The target is an ABM domain-containing protein from Alphaproteobacteria.

Target sequence: MESLKNITILRARPGLEEVLGRELERLVQPCRAAIGCLQYRVHKSEDEAGVWCIYETWRSRQDLRDNLRHARMEGYFNVLRHLAEPKFELLTFSEVSTLPAASNVTRPARWRSLPHSTRAQAHRPT

Starting nanobody (VHH), numbered sequentially along the chain: QVQLVESGGGLVQPGGSLRLSCVASGFTFNDASINWFRQAPGKEREFVAGVLTVYGVTYYADSVKGRFTVSRDDAKNTVYLQMNSLKPEDTGVYYCKRIDRDTYEILWGQGTQVTVSS

Predicted starting complex, target first:
Amino acid sequence: MESLKNITILRARPGLEEVLGRELERLVQPCRAAIGCLQYRVHKSEDEAGVWCIYETWRSRQDLRDNLRHARMEGYFNVLRHLAEPKFELLTFSEVSTLPAASNVTRPARWRSLPHSTRAQAHRPT
Amino acid sequence: QVQLVESGGGLVQPGGSLRLSCVASGFTFNDASINWFRQAPGKEREFVAGVLTVYGVTYYADSVKGRFTVSRDDAKNTVYLQMNSLKPEDTGVYYCKRIDRDTYEILWGQGTQVTVSS
Repeated sequence: MESLKNITILRARPGLEEVLGRELERLVQPCRAAIGCLQYRVHKSEDEAGVWCIYETWRSRQDLRDNLRHARMEGYFNVLRHLAEPKFELLTFSEVSTLPAASNVTRPARWRSLPHSTRAQAHRPT
Repeated sequence: QVQLVESGGGLVQPGGSLRLSCVASGFTFNDASINWFRQAPGKEREFVAGVLTVYGVTYYADSVKGRFTVSRDDAKNTVYLQMNSLKPEDTGVYYCKRIDRDTYEILWGQGTQVTVSS
């Protein structure tokens, strides 16, 4: 099964950091119930207040598009635009680990220093 | 069936005030997003002001900040738009839009005319 990963990063408008998070959580149940949704999770940044991440797994790109075109999404985005900064980061990935022989595709998430790597030690045991 | 009814529009001189009402009717047990939009002749509908009732968060278009205030009466399922220091540029049909917080369905009212003219 080829699955599609979608990562959305949003930044709350000043003073609305927790409100944005609560509103993002409201869509978790409806999206998890959507056809083709395999995973839908909301994450709070540990590094920057007001930064939130939505991690999604979808059976197909069409299922993701159908969910984004669902009537609820227009209303939902109409609410979010007042809570989040207008610039969103949206990154869509194919999972390479589920394609053992054929996939050479990685999104260009480049292996370079993150802005915070100098604050975190270069090697962390995991 | 949920229905939105706007009222309070009219003719007013520049610098005057009006208060618009948006009454939602129907069965609901959840908070709502209630927003005001306006449309001038020959222009697209534009956002004016709104409220996300569960948090008491209000928001305003830059062109109306400091002049317009959103308030509500939850017992009457009503949102108000207090419009002060009205300008000719505020002329238009004012619409209420409700976004249901469980389904995110969008409902528009029929609009109320506001005319700011000498």

All structures and effects on binding described here are computed, and only experiments could confirm them.

## Round 1: Y59F/D102T

The first round pairs Y59F in the binder's CDR2 with D102T in CDR3. Y59 rests against target H82, while D102 only grazes target R26. Predicted affinity increases, and the variant becomes the parent, the design on which further substitutions are made.

F59 keeps the contact with H82 and also reaches target L83, whereas T102 has no stable partner. Removing a hydroxyl may suit the nonpolar leucine, but the gain cannot be assigned to either substitution alone.

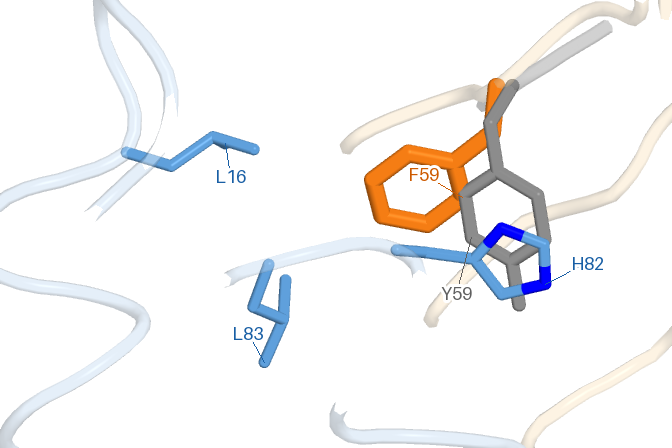
Y59F, with the old side chain in gray, the new one in orange, and target L16, H82 and L83 in blue. Dashes in these pictures mark polar contacts in a single prediction; only those that persist from model to model count as bonds in the text.

## Round 2: F59L/R101D

F59L removes the ring lying against target H82 and L83. R101D reverses the charge of a CDR3 residue that forms a salt bridge with target E23 and, despite their like charges, packs against target R26, with which it shares a backbone hydrogen bond. Predicted affinity decreases sharply, so the parent stays.

The variant cannot be placed reliably on the target. Aspartate would plausibly repel E23, though the loss of the ring may also contribute.

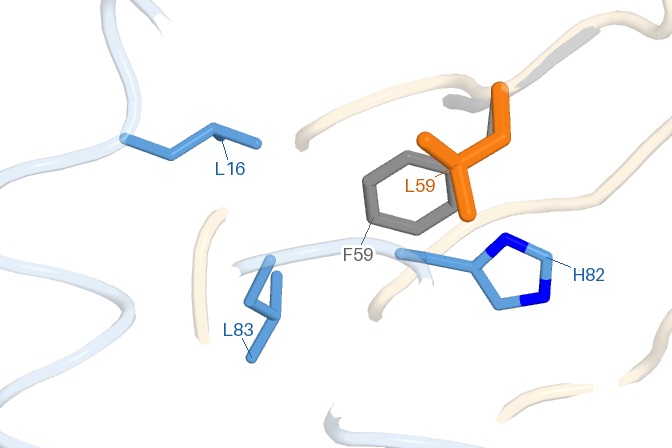
F59L overlaid on the parent's pose, near target L16, H82 and L83.

## Round 3: D31L/L52F

In CDR1, D31L replaces an aspartate that is salt-bridged to target R26; in CDR2, L52F enlarges a side chain touching target V79 and L83. The pair is expected to hurt binding severely and is dropped.

No dependable model of the complex emerges. Phenylalanine may be too bulky for the space leucine occupies, but its effect cannot be separated from that of a hydrophobic residue beside R26.

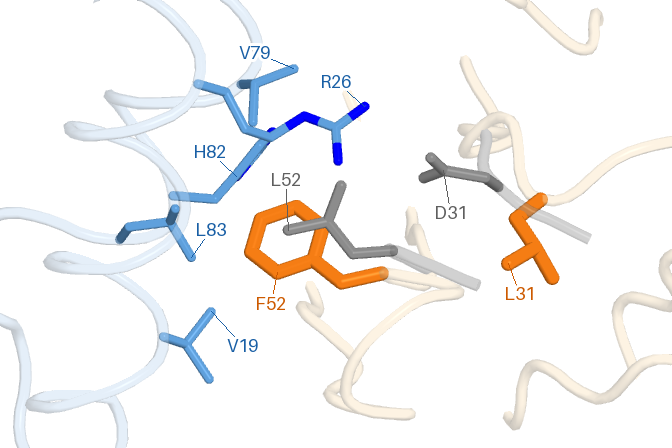
L52F and D31L superimposed on the parent's pose, with target V19, R26, V79, H82 and L83.

## Round 4: F59L/R101N

F59L again alters the contact with target H82 and L83, now alongside R101N, which puts a neutral amide in place of the arginine engaging target E23 and R26. The result is a large decrease in predicted affinity, and neither substitution is kept.

The binding mode is again uncertain. Charge reversal is evidently not needed for such a loss, which may stem from removing the long, positive arginine, the aromatic ring, or both.

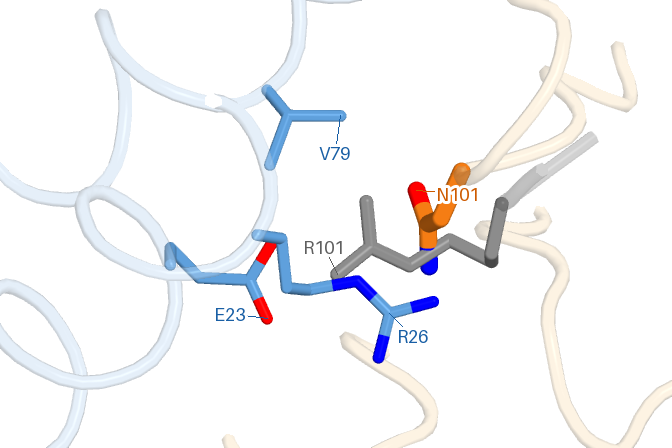
R101N placed on the parent's pose, beside target E23, R26 and V79.

## Round 5: D31W/I106Y

Aromatic side chains replace binder D31, the salt-bridge partner of target R26, and CDR3 residue I106, which lies against target E74 and G75. Predicted affinity decreases steeply, leaving the parent in place.

Without a trustworthy pose, the new contacts are unknown. Either ring could crowd the target's helices, but this is conjecture.

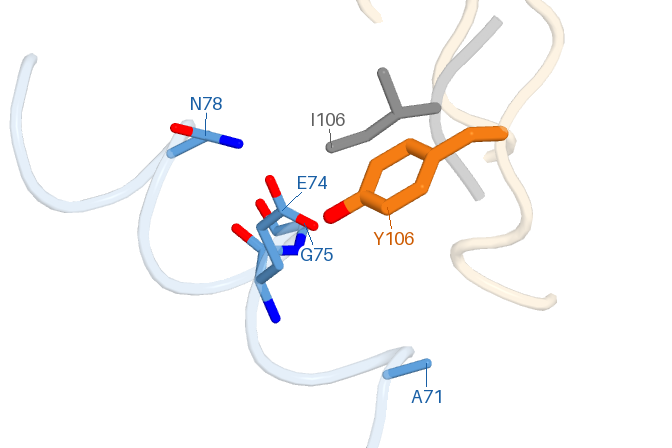
I106Y with target A71, E74, G75 and N78.

## Round 6: V54P

V54P changes a CDR2 residue that has no persistent contact with the target. The substitution is expected to help, and it is carried forward.

P54 has no steady partner either, although binder Y104 gains a contact with target L27. The local contacts do not explain the improvement. Because proline restricts the backbone, it may hold CDR2 in a shape suited to binding.

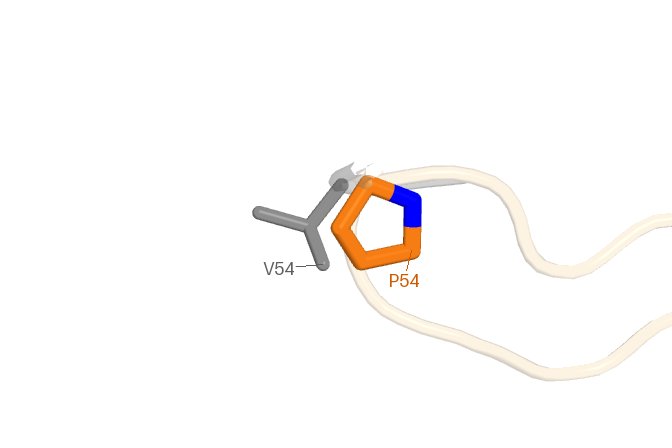
V54P, with no target residue near enough to be drawn.

## Round 7: L52I/F59Y

L52I moves the branch point of a side chain that touches target E23, V79 and L83, while F59Y restores the hydroxyl on the ring beside target H82 and L83. Predicted affinity decreases, and the parent is retained.

I52 reaches only L83, and Y59 only H82. Elsewhere, binder Y55 stops packing against E23, while binder Y104 gains a hydrogen bond to E23 and a contact with V79. CDR2 may fit less snugly overall, though this round alone does not separate the two substitutions.

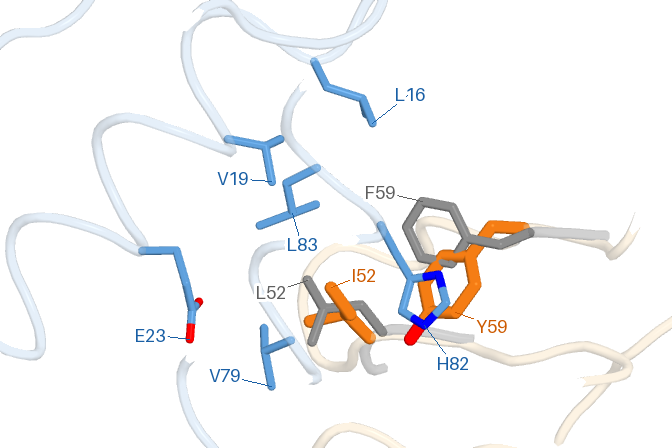
L52I and F59Y among target L16, V19, E23, V79, H82 and L83.

## Round 8: N35D

N35D places a charge on a CDR1 residue that just brushes target H82. Predicted affinity is essentially unchanged, so the substitution is not adopted.

D35 both packs against H82 and hydrogen-bonds to it. The cost of drawing a carboxylate out of water may cancel the benefit of these contacts.

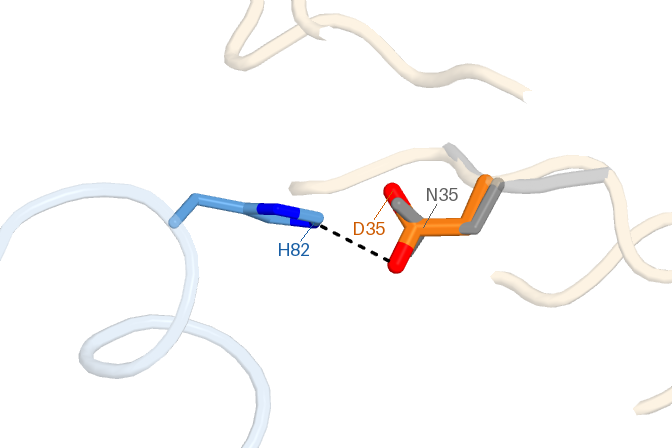
N35D next to target H82.

## Round 9: Y104R

Y104, in CDR3, hydrogen-bonds to target R26 and nestles among target L27, R72, G75 and Y76. Exchanging it for arginine is expected to hurt greatly, and the tyrosine stays.

The variant has no reliably modelled pose. It probably loses the packing of a broad ring, and it would also bring a positive charge close to R26 and R72.

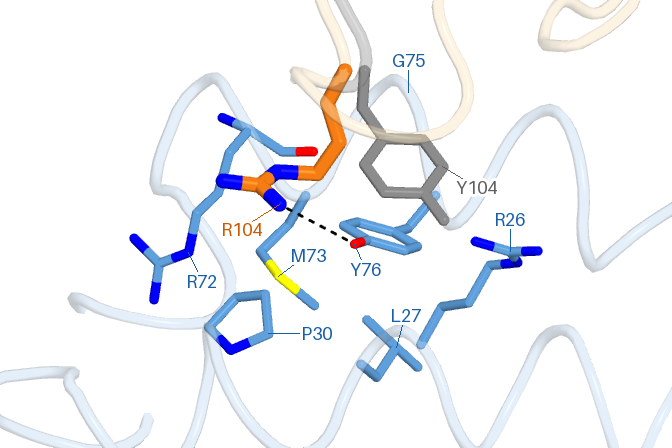
Y104R and its surroundings, including target R26, L27, R72, G75 and Y76.

## Round 10: R101Y

R101Y alone replaces the arginine that pairs with target E23 and lies along target R26. Predicted affinity decreases markedly, and the variant is set aside.

No convincing complex is obtained. Tyrosine offers bulk but no positive charge, so loss of the E23 salt bridge is a likely cause, consistent with the earlier pairs containing R101D and R101N.

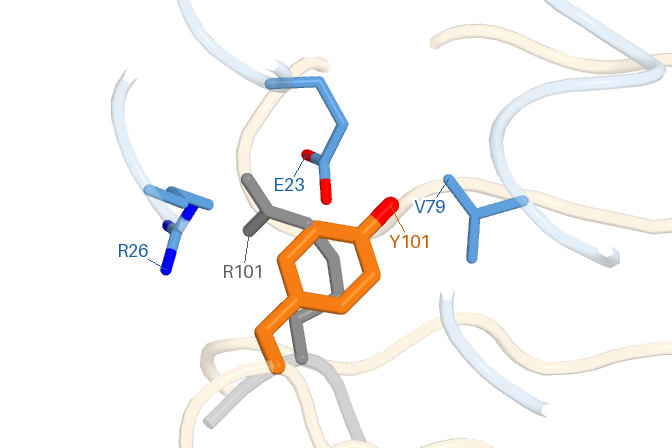
R101Y with target E23, R26 and V79.

## Round 11: L52Y

L52Y introduces a phenol ring where leucine meets target E23, V79 and L83. A large decrease in predicted affinity follows, so leucine is kept.

Y52 touches the same residues and adds a hydrogen bond to E23, but the binder shifts and its F59 loses contact with L83. The ring seems to fit only by displacing the rest of the interface. Together with the pairs containing L52F and L52I, this suggests a site matched to the size and shape of leucine.

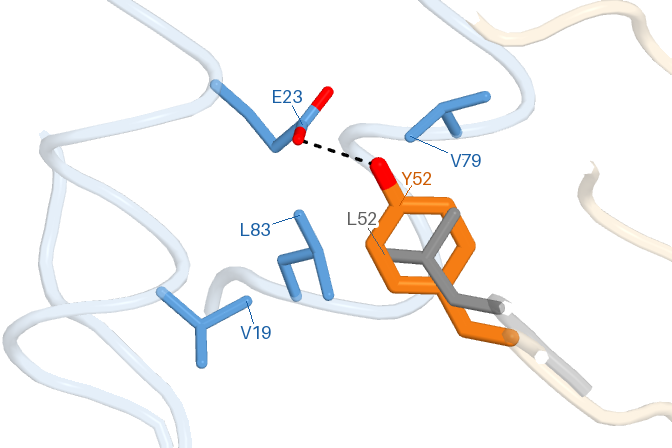
L52Y amid target V19, E23, V79 and L83.

## Round 12: D31N/G56D

D31N neutralizes the aspartate paired with target R26, and G56D adds an acidic side chain at a CDR2 position with no lasting target contact. Predicted affinity increases, and both substitutions enter the parent.

N31 only skims R26, and D56 finds no stable partner, so the contacts do not account for the gain. Neither substitution can take sole credit, but the salt bridge at position 31 appears dispensable in this setting.

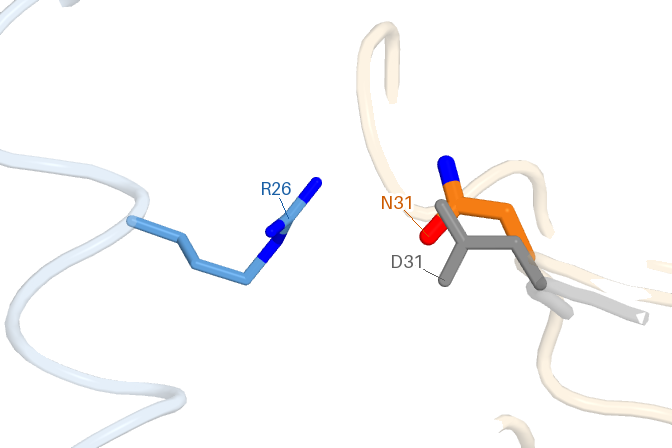
D31N beside target R26.

## Round 13: F59Y

F59Y is now made by itself, on the ring that contacts target H82 and L83. Predicted affinity holds about level, and the parent keeps phenylalanine.

Y59 retains H82 but not L83, suggesting that the ring against the histidine matters more than the added leucine contact. In hindsight, L52I is the likelier cause of the loss in round 7, and Y59F need not explain the gain in round 1, although the backgrounds differ.

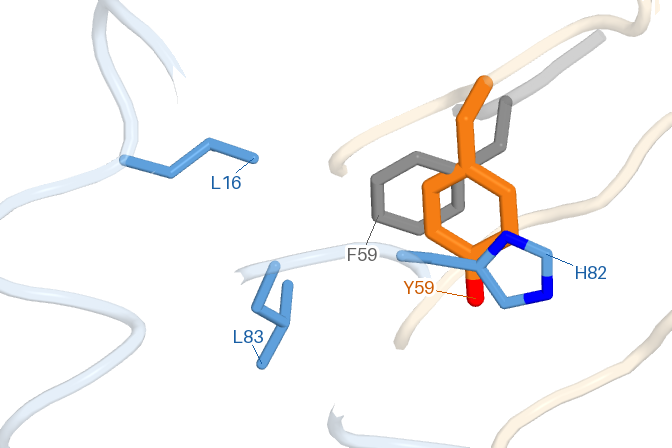
F59Y near target L16, H82 and L83.

## Round 14: Y55D

Y55D puts a short acid in place of a CDR2 tyrosine that covers target V19, R22 and E23 and hydrogen-bonds to E23. The change is expected to help, and the variant becomes the parent.

D55 trades those contacts for a salt bridge with R22. Binder N31 and Y104 gain hydrogen bonds to target R26 and E23, respectively, while binder L52 loses touch with E23 and V79. Charge pairing and the new hydrogen bonds apparently outweigh the lost packing.

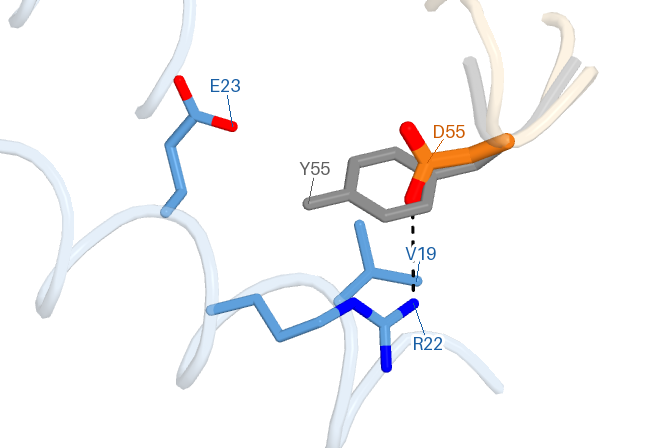
Y55D with target V19, R22 and E23.

## Round 15: F59Q

F59Q swaps the ring against target H82 and L83 for a flexible polar side chain. Predicted affinity decreases strongly, and the substitution is discarded.

Q59 touches target R13 and H82 and hydrogen-bonds to the H82 backbone, but no longer meets L83. Binder R101 also stops packing against target R26. Since tyrosine is tolerated without reaching L83, the missing aromatic ring is the more probable cause.

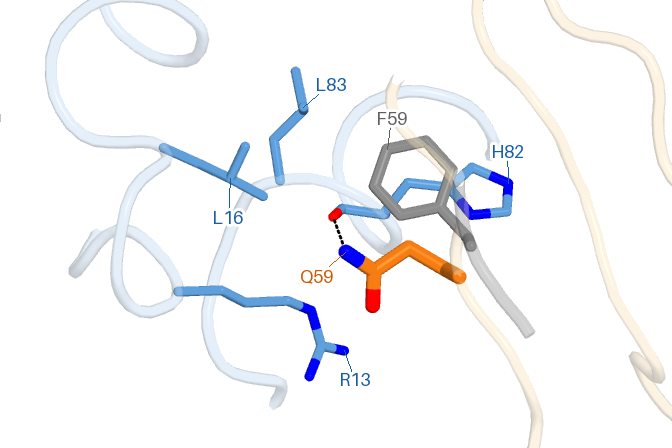
F59Q among target R13, L16, H82 and L83.

## Round 16: N35L/F59S

Both substitutions alter partners of target H82: binder N35 now hydrogen-bonds to it, and F59 lies against it and target L83. Together they are expected to hurt substantially, so the parent stands.

The models settle on no clear pose. Leucine cannot supply the side-chain hydrogen bond and serine cannot match the ring's surface, so either change could weaken the hold on H82.

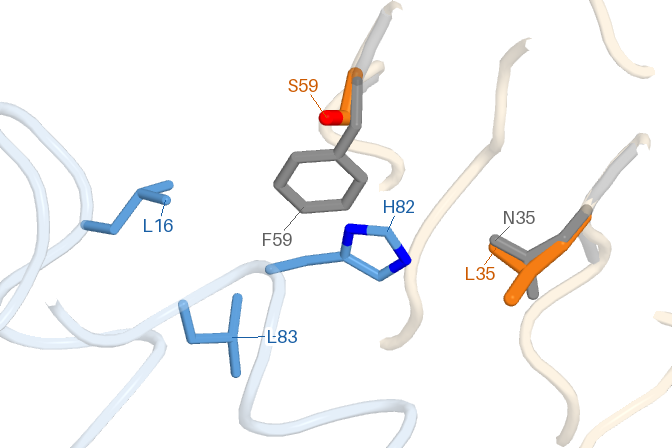
F59S and N35L overlaid on the parent's pose, with target L16, H82 and L83.

## Round 17: Y104M

Y104M replaces a tyrosine that, in this parent, hydrogen-bonds to target E23 and contacts target L27, R72, G75, Y76 and V79. Predicted affinity decreases by a wide margin, and Y104 is retained.

M104 touches only R72 and Y76. Because neutral methionine is costly as well as arginine, the site probably depends on the breadth of the ring, and perhaps on its hydroxyl.

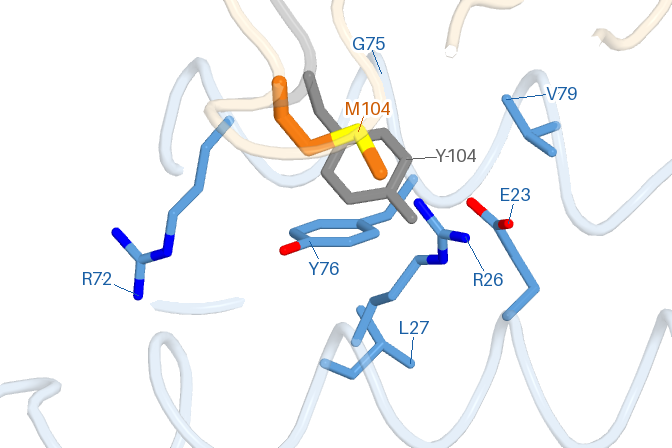
Y104M surrounded by target E23, R26, L27, R72, G75, Y76 and V79.

## Round 18: F59L/I99L

Leucine replaces both binder F59, beside target H82 and L83, and CDR3 residue I99, which sits against target G75, N78 and V79. The pair is expected to hurt considerably and is not kept.

No pose can be assigned with confidence. The result fits every other variant lacking a ring at position 59, leaving the effect of I99L itself unresolved.

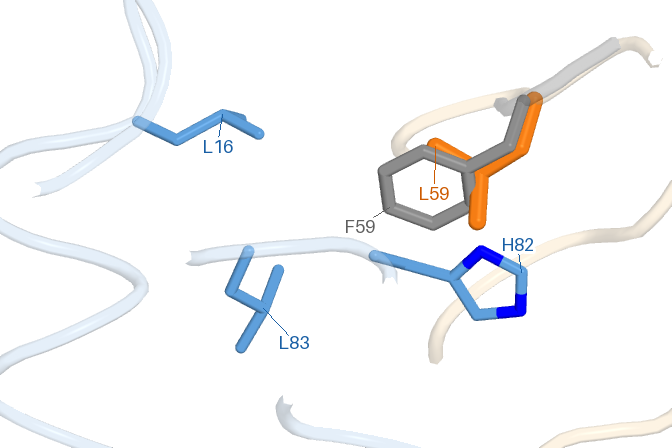
F59L superimposed on the parent's pose, beside target L16, H82 and L83.

## The resulting design

The best design is the parent established in round 14. It carries D31N/V54P/Y55D/G56D/Y59F/D102T, has a confidently modelled interface, and far exceeds the starting nanobody in predicted affinity.

Final sequence: QVQLVESGGGLVQPGGSLRLSCVASGFTFNNASINWFRQAPGKEREFVAGVLTPDDVTFYADSVKGRFTVSRDDAKNTVYLQMNSLKPEDTGVYYCKRIDRTTYEILWGQGTQVTVSS

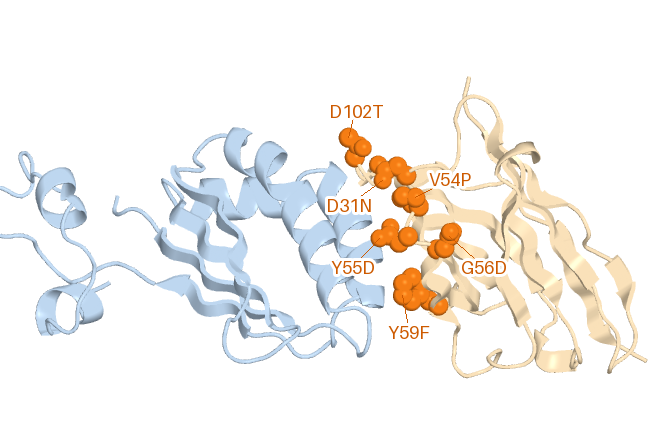
The whole final complex, with the target in pale blue, the binder in pale orange, and side chains that differ from the start as orange spheres.

Against the target's charged helical patch of R22, E23 and R26, the predictions favor complementary polar residues on the binder: aspartate at 55 for R22, arginine at 101 for E23, and a small polar side chain at 31 near R26. They also favor tyrosine at 104, which hydrogen-bonds to E23 while packing between target L27 and the helical stretch from R72 to V79.

Around target H82 and L83, the preferred binder residues are leucine at 52 and an aromatic ring at 59, either phenylalanine or tyrosine, with N35 and framework F47 also meeting H82. Binder K97, I99 and I106 line target E74, G75, N78 and V79, and binder V57 touches target L16, although none of these is tested alone. Proline at 54 is expected to help without any steady contact.

The predictions argue against removing the positive charge at 101, removing the rings at 59 or 104, or enlarging residue 52. An added hydrogen bond is not enough by itself: those made by D35, Y52 and Q59 bring no increase in predicted affinity, and the last two accompany large losses as the surrounding packing is disturbed.